Client: Which surface does this nanobody cover on its target, a peptidase M15A C-terminal domain-containing protein?

Target: MPHKISQHFHRIEFACNCGCGFDTVDVDTLAILEAARTHFGRPVVVNSGCRCPEYTAKVGGAPNSQHTLGRAADIRVQGVEPDEVYDWLAANFPATSLGRYQTFTHVDTRTHGPARW

Starting nanobody: EVQLVESGGGLVQPGGSLRLSCAASGFTISDYIMAWFRQAPGKEREGVSGIRIISGTTYYADSVKGRFTISSDNAKNTVYLQMNSLRPEDTAVYYCARGHPRADYVLLSDYLDYWGKGTLVTVSS

Co-folded model of the target and the binder:
Amino acid sequence: MPHKISQHFHRIEFACNCGCGFDTVDVDTLAILEAARTHFGRPVVVNSGCRCPEYTAKVGGAPNSQHTLGRAADIRVQGVEPDEVYDWLAANFPATSLGRYQTFTHVDTRTHGPARW
Amino acid sequence: EVQLVESGGGLVQPGGSLRLSCAASGFTISDYIMAWFRQAPGKEREGVSGIRIISGTTYYADSVKGRFTISSDNAKNTVYLQMNSLRPEDTAVYYCARGHPRADYVLLSDYLDYWGKGTLVTVSS
């Protein structure tokens, strides 16, 4: 498998935490993360990328979670507040779905969005 | 102001039961995800049970399945955790937490936005 899948990201960064090997991140989601990396000029850490259905159920996730489709990533940008990341993504990617959390930002490319929270 | 106030903790013998209550104010629980977490001394806070109130979908950590039951009384704006067949390893401070209805993971603490101060449960002979 190729180790690098874009300018700044490797495939393993998106792998499901359960170790099952699910790491197939959507190219549109990846492109958004690359845009954030370029804009902020700081490392983007993927806290959660792809999540298999079994792991999702175990941690209380919805069965239709975009993480199960490889369309979602929960990210933080080192040295940048999560609200700043959220606000920039909302302004620059208006069709993208975003979730506001205290320590990270959720982004996904669901086909029936955008959802914001 | 969002507030979550847990009650019902105490000392109980192994095999016993307790019912925890979480009284919510400042919001309507039926619009949210509600969850119970616990933290034993020297351990990380862990998800115990959660409920997506609108759908009625419930979640349980493997360690409590079959013994604990989460429920809600929307008229009283209160969430409950019925704990049966208690074991010494259930000893912890139990916290009520709220999550946005679109939160991805109910049993992962980083996905919840408001927390109560906790109620102590001690399971000991």

Consultant: It covers the target's V59–G61 stretch, a polar patch including R51, H67 and D74, and the aromatics Y101, F104 and W117, mostly through CDR3. Numbering is sequential along each chain, not an antibody scheme. All structures and binding outcomes here are computed predictions, not measurements.

Client: What does the binder edit P101H do in CDR3?

Consultant: Predicted affinity increases, making this mutant the parent, the design that further edits build on. Neither residue holds a steady target contact, but binder Y59 gains a hydrogen bond to the target's G61 backbone. Removing proline may let the loop settle differently.

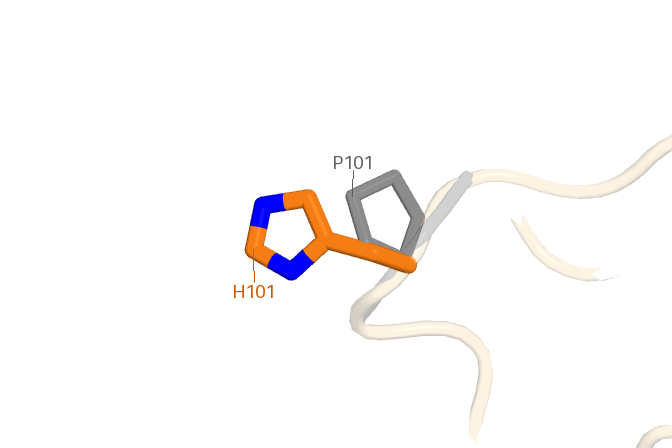
P101H, with no target residue near enough to draw; close-ups show old side chains gray, new ones orange and target residues blue. Dashes in these pictures mark polar contacts in a single prediction; a bond that most other predictions lack is treated as absent in the text.

Client: And V106I+D110N?

Consultant: Predicted affinity is about the same, so the parent stays. Binder I106 adds a backbone hydrogen bond with target V59, while position 110 still only grazes the target. Binder D104 loses contact with target H67 and H106.

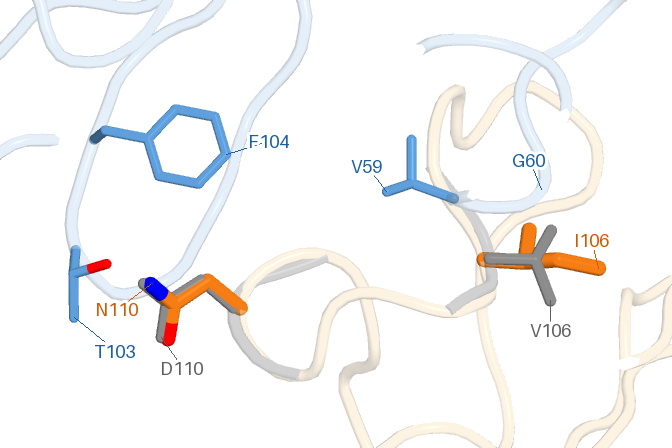
V106I+D110N with target V59, G60, T103 and F104.

Client: What about R102H?

Consultant: This mutant is predicted to bind worse. Histidine avoids the like charge of target R110 and still touches W117, but no longer reaches A115. Hydrogen bonds to target G61, A62 and Q102 also disappear, perhaps outweighing any relief from repulsion.

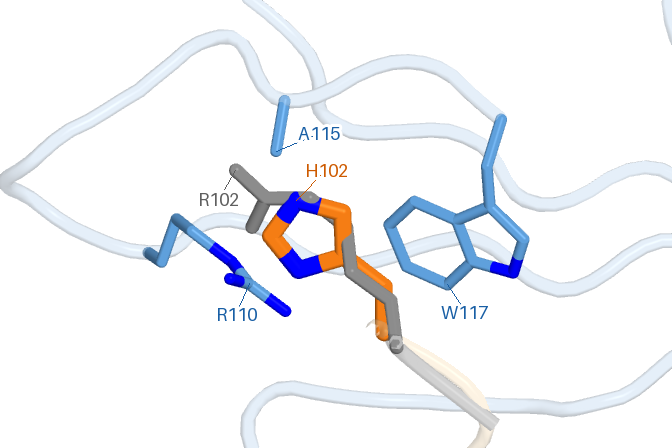
R102H with target R110, A115 and W117.

Client: How does Y111G fare?

Consultant: Predicted binding is much weaker. The binder's tyrosine hydrogen-bonds to target D74 and rests against D74, Y101 and F104. Glycine merely brushes Y101, giving up both the polar and the aromatic contacts.

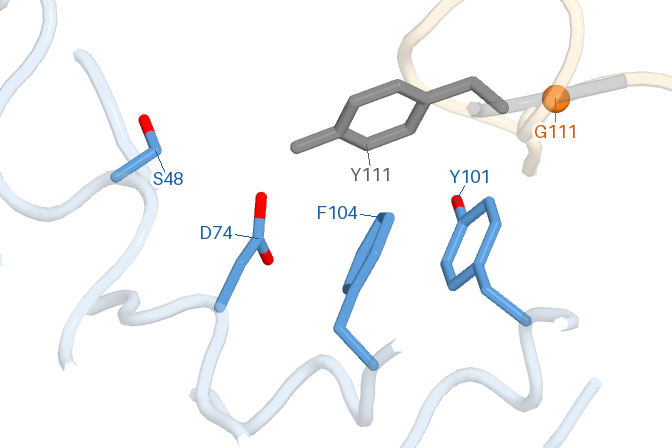
Y111G with target S48, D74, Y101 and F104.

Client: And Y111F?

Consultant: Predicted affinity is again far lower than the parent's. Phenylalanine keeps target Y101 but loses D74 and F104. Since only the hydroxyl is removed, its hydrogen bond probably holds the ring in place.

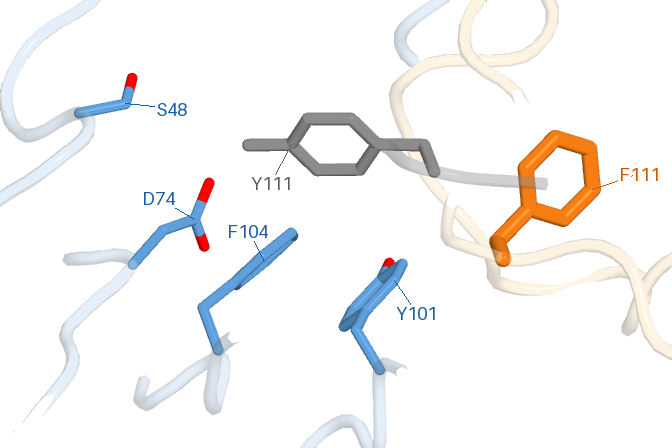
Y111F with target S48, D74, Y101 and F104.

Client: What happens with H100T?

Consultant: It is expected to reduce affinity. Threonine retains histidine's contact with target W117 and adds Y101, so local contacts don't explain the drop. Binder D104 does lose a hydrogen bond to target S65, which may contribute.

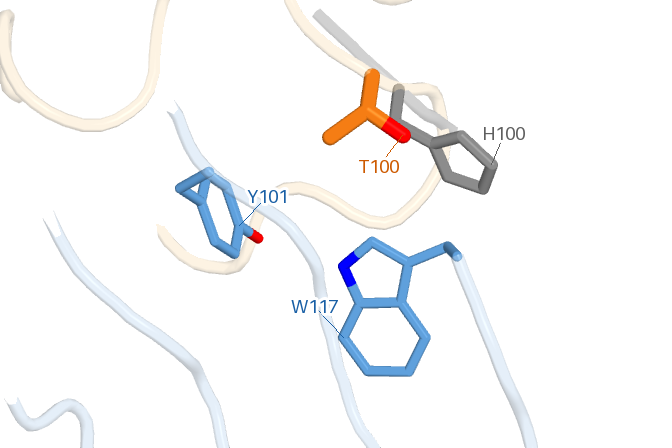
H100T with target Y101 and W117.

Client: What about combining R102H+V106I?

Consultant: Predicted affinity decreases. Binder H102 again loses target A115, and I106 again adds a backbone bond with target V59. Binder D104 gains a hydrogen bond to target A62 but leaves H67 and H106. The parent still carries only P101H.

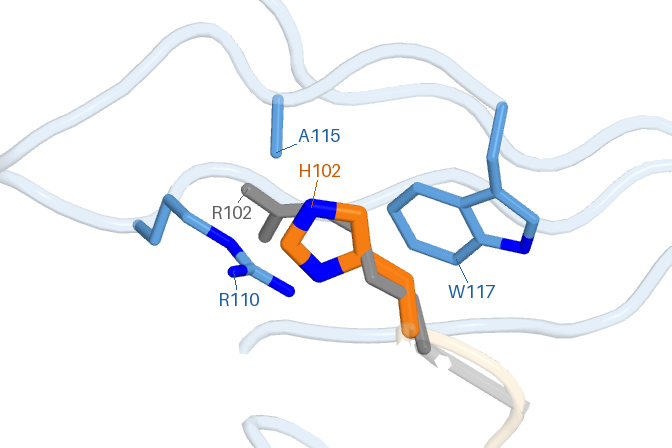
R102H from this pair, with target R110, A115 and W117.

Client: How about Y105N?

Consultant: Predicted binding is weaker. Tyrosine lies against target V59, G61 and H67, whereas asparagine keeps only V59. New polar contacts form with target K58, R51 and T103, but hydrogen bonds to the target's G60–A62 backbone are lost.

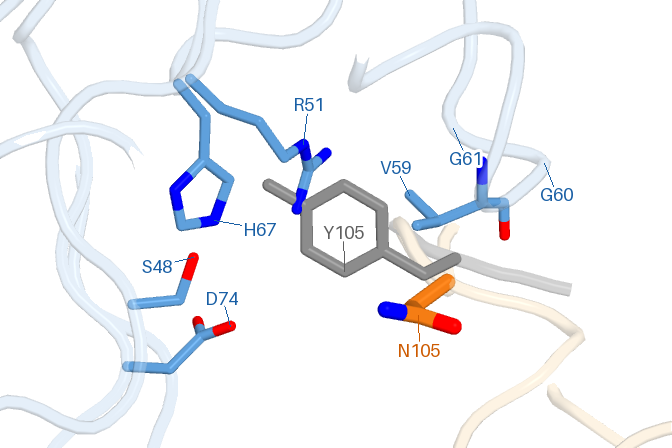
Y105N with target residues including V59, G61 and H67.

Client: And Y105G?

Consultant: It is predicted to bind better and becomes the parent. Glycine only skims target V59–G61, but neighbouring binder D104 rearranges, leaving target H67 and the like-charged D74 and forming a salt bridge with R51. Since asparagine is also smaller than tyrosine, the benefit may require glycine's backbone freedom or its complete lack of a side chain.

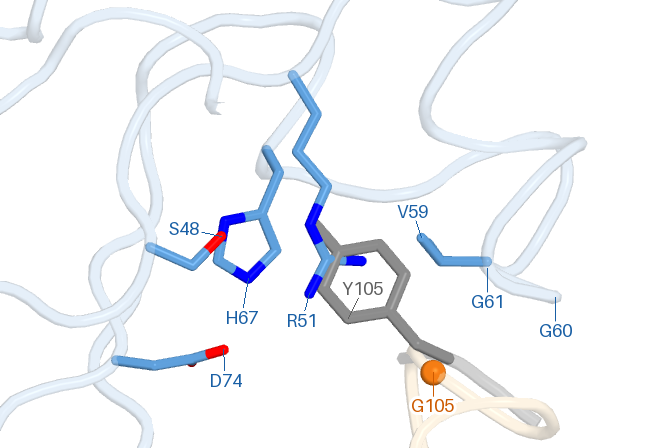
Y105G with target residues including R51, V59, G61 and H67.

Client: What does D104V+L108S do?

Consultant: Predicted affinity decreases sharply, and the binder's placement is too uncertain to read new contacts. In the parent, D104 bonds with target R51, A62 and S65, while L108 leans on target V59. Valine cannot make those side-chain bonds and serine offers little hydrophobic surface, so either or both could be responsible.

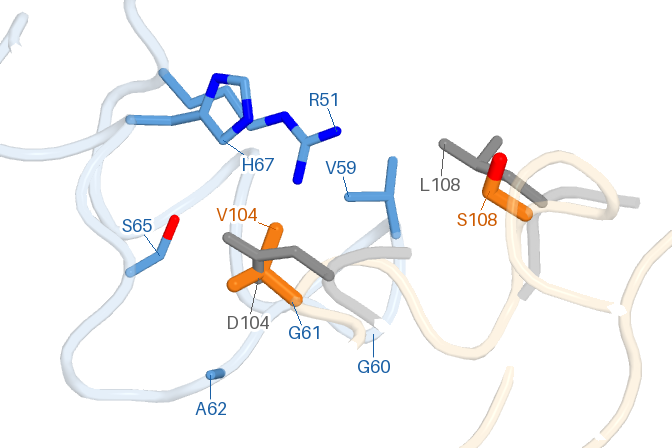
D104V+L108S laid onto the parent's pose, with target residues including R51, V59, A62 and S65.

Client: What about R102H on this parent?

Consultant: Predicted affinity is essentially unchanged, and arginine stays. Histidine again keeps target W117 and leaves A115 and R110, but now no contacts vanish elsewhere. Its cost seems to depend on the surrounding loop.

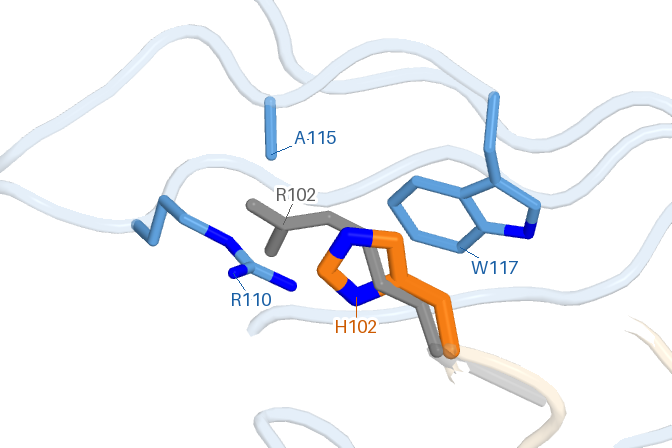
R102H with target R110, A115 and W117.

Client: And Y111E?

Consultant: The mutant is predicted to bind worse. In this parent, tyrosine hydrogen-bonds to both target R51 and D74. Glutamate makes a salt bridge with R51 and a hydrogen bond to target Y101, but loses F104 and brings negative charge beside D74, which probably cancels those gains.

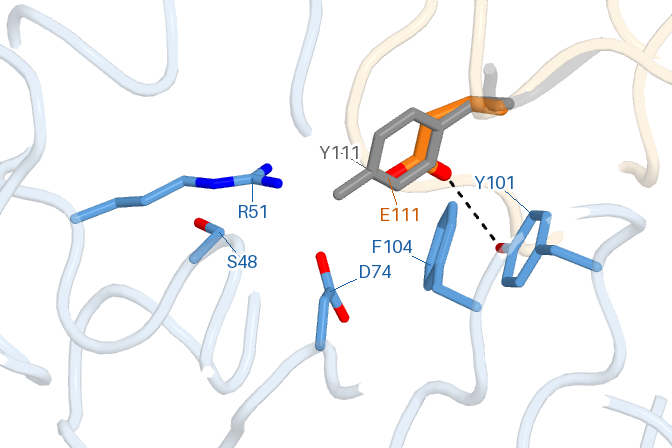
Y111E with target S48, R51, D74, Y101 and F104.

Client: In CDR2, what does Y59F do?

Consultant: Predicted binding is similar, so the parent stands. The ring still lies on target G60 but loses its hydrogen bond to the G61 backbone. This hydroxyl appears dispensable, unlike that of binder Y111.

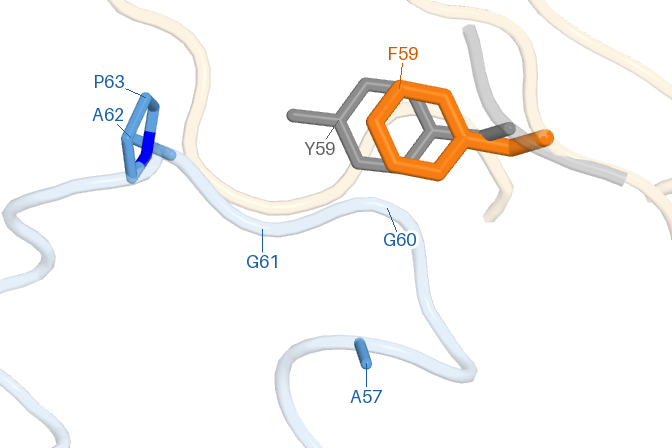
Y59F with target A57 and G60–P63.

Client: And Y59H?

Consultant: It leaves predicted affinity about level and isn't kept. Histidine likewise covers target G60 without bonding to G61. Binder R52 picks up a hydrogen bond to that backbone instead.

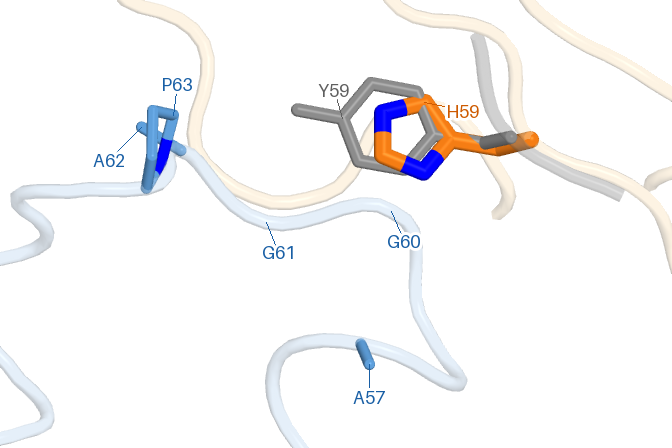
Y59H with target A57 and G60–P63.

Client: Back in CDR3, how does L107M fare?

Consultant: No real change in affinity is expected, and leucine remains. Both residues touch target V59 and share a backbone hydrogen bond with it, so either hydrophobic side chain seems adequate.

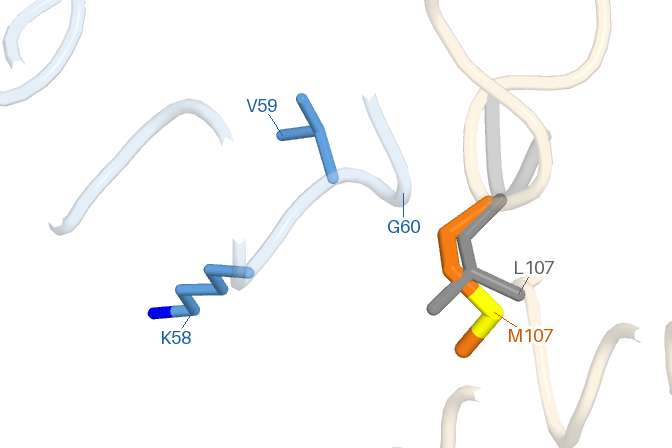
L107M with target K58, V59 and G60.

Client: What about Y111W?

Consultant: Predicted affinity is lower. Tryptophan preserves packing against target D74, Y101 and F104 and adds H106, but forfeits the hydrogen bonds to R51 and D74. Extra aromatic surface apparently cannot replace them.

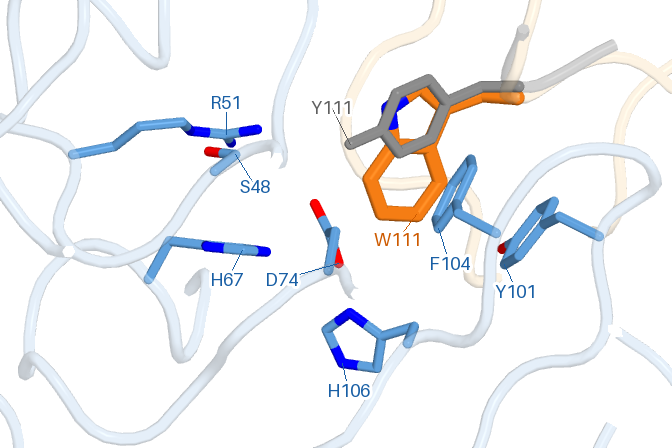
Y111W with target residues including R51, D74, Y101, F104 and H106.

Client: And I33V+V106I?

Consultant: Predicted binding is stronger, and both edits are kept. Binder position 33, in CDR1, has no lasting target contact before or after. I106 retains valine's backbone bonds with target V59 and G60. Elsewhere, binder R52 bonds to target G61, binder G105 bonds to target G60, and binder D104 settles against target A62. This suggests a closer fit along that stretch, but neither edit appears alone, so neither can take the credit.

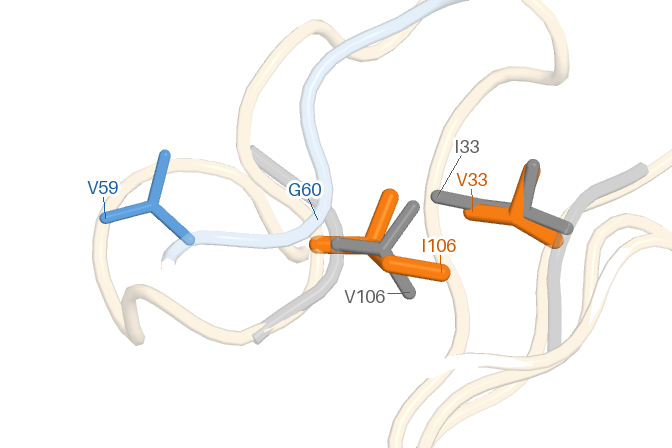
I33V+V106I with target V59 and G60.

Client: Which design is best overall?

Consultant: P101H+Y105G+I33V+V106I, which is predicted to bind far better than the start and has a confidently modelled interface.

Its sequence: EVQLVESGGGLVQPGGSLRLSCAASGFTISDYVMAWFRQAPGKEREGVSGIRIISGTTYYADSVKGRFTISSDNAKNTVYLQMNSLRPEDTAVYYCARGHHRADGILLSDYLDYWGKGTLVTVSS

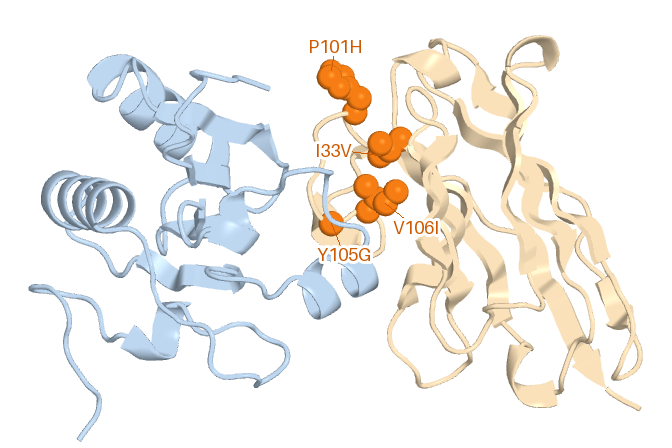
The final complex, with the target pale blue, the binder pale orange and side chains differing from the start as orange spheres.

Client: So what does this target want from a binder?

Consultant: The predictions favor tyrosine at binder position 111, with its ring against target Y101 and F104 and its hydroxyl bonding to R51 and D74. They also favor a CDR3 that follows the target's V59–A62 backbone closely, with glycine at 105 and hydrophobic residues at 106–108. Binder D104 suits target R51 and S65, though its salt bridge alone is insufficient: it also appears with Y111G and Y111F.

Binder H100 and R102 cover target W117, and histidine is preferred over proline at binder 101. Binder position 59 tolerates other rings, and 107 accepts methionine. For predicted affinity, avoid replacing Y111, putting threonine at 100 or asparagine at 105, or combining D104V+L108S. R102H is neutral at best.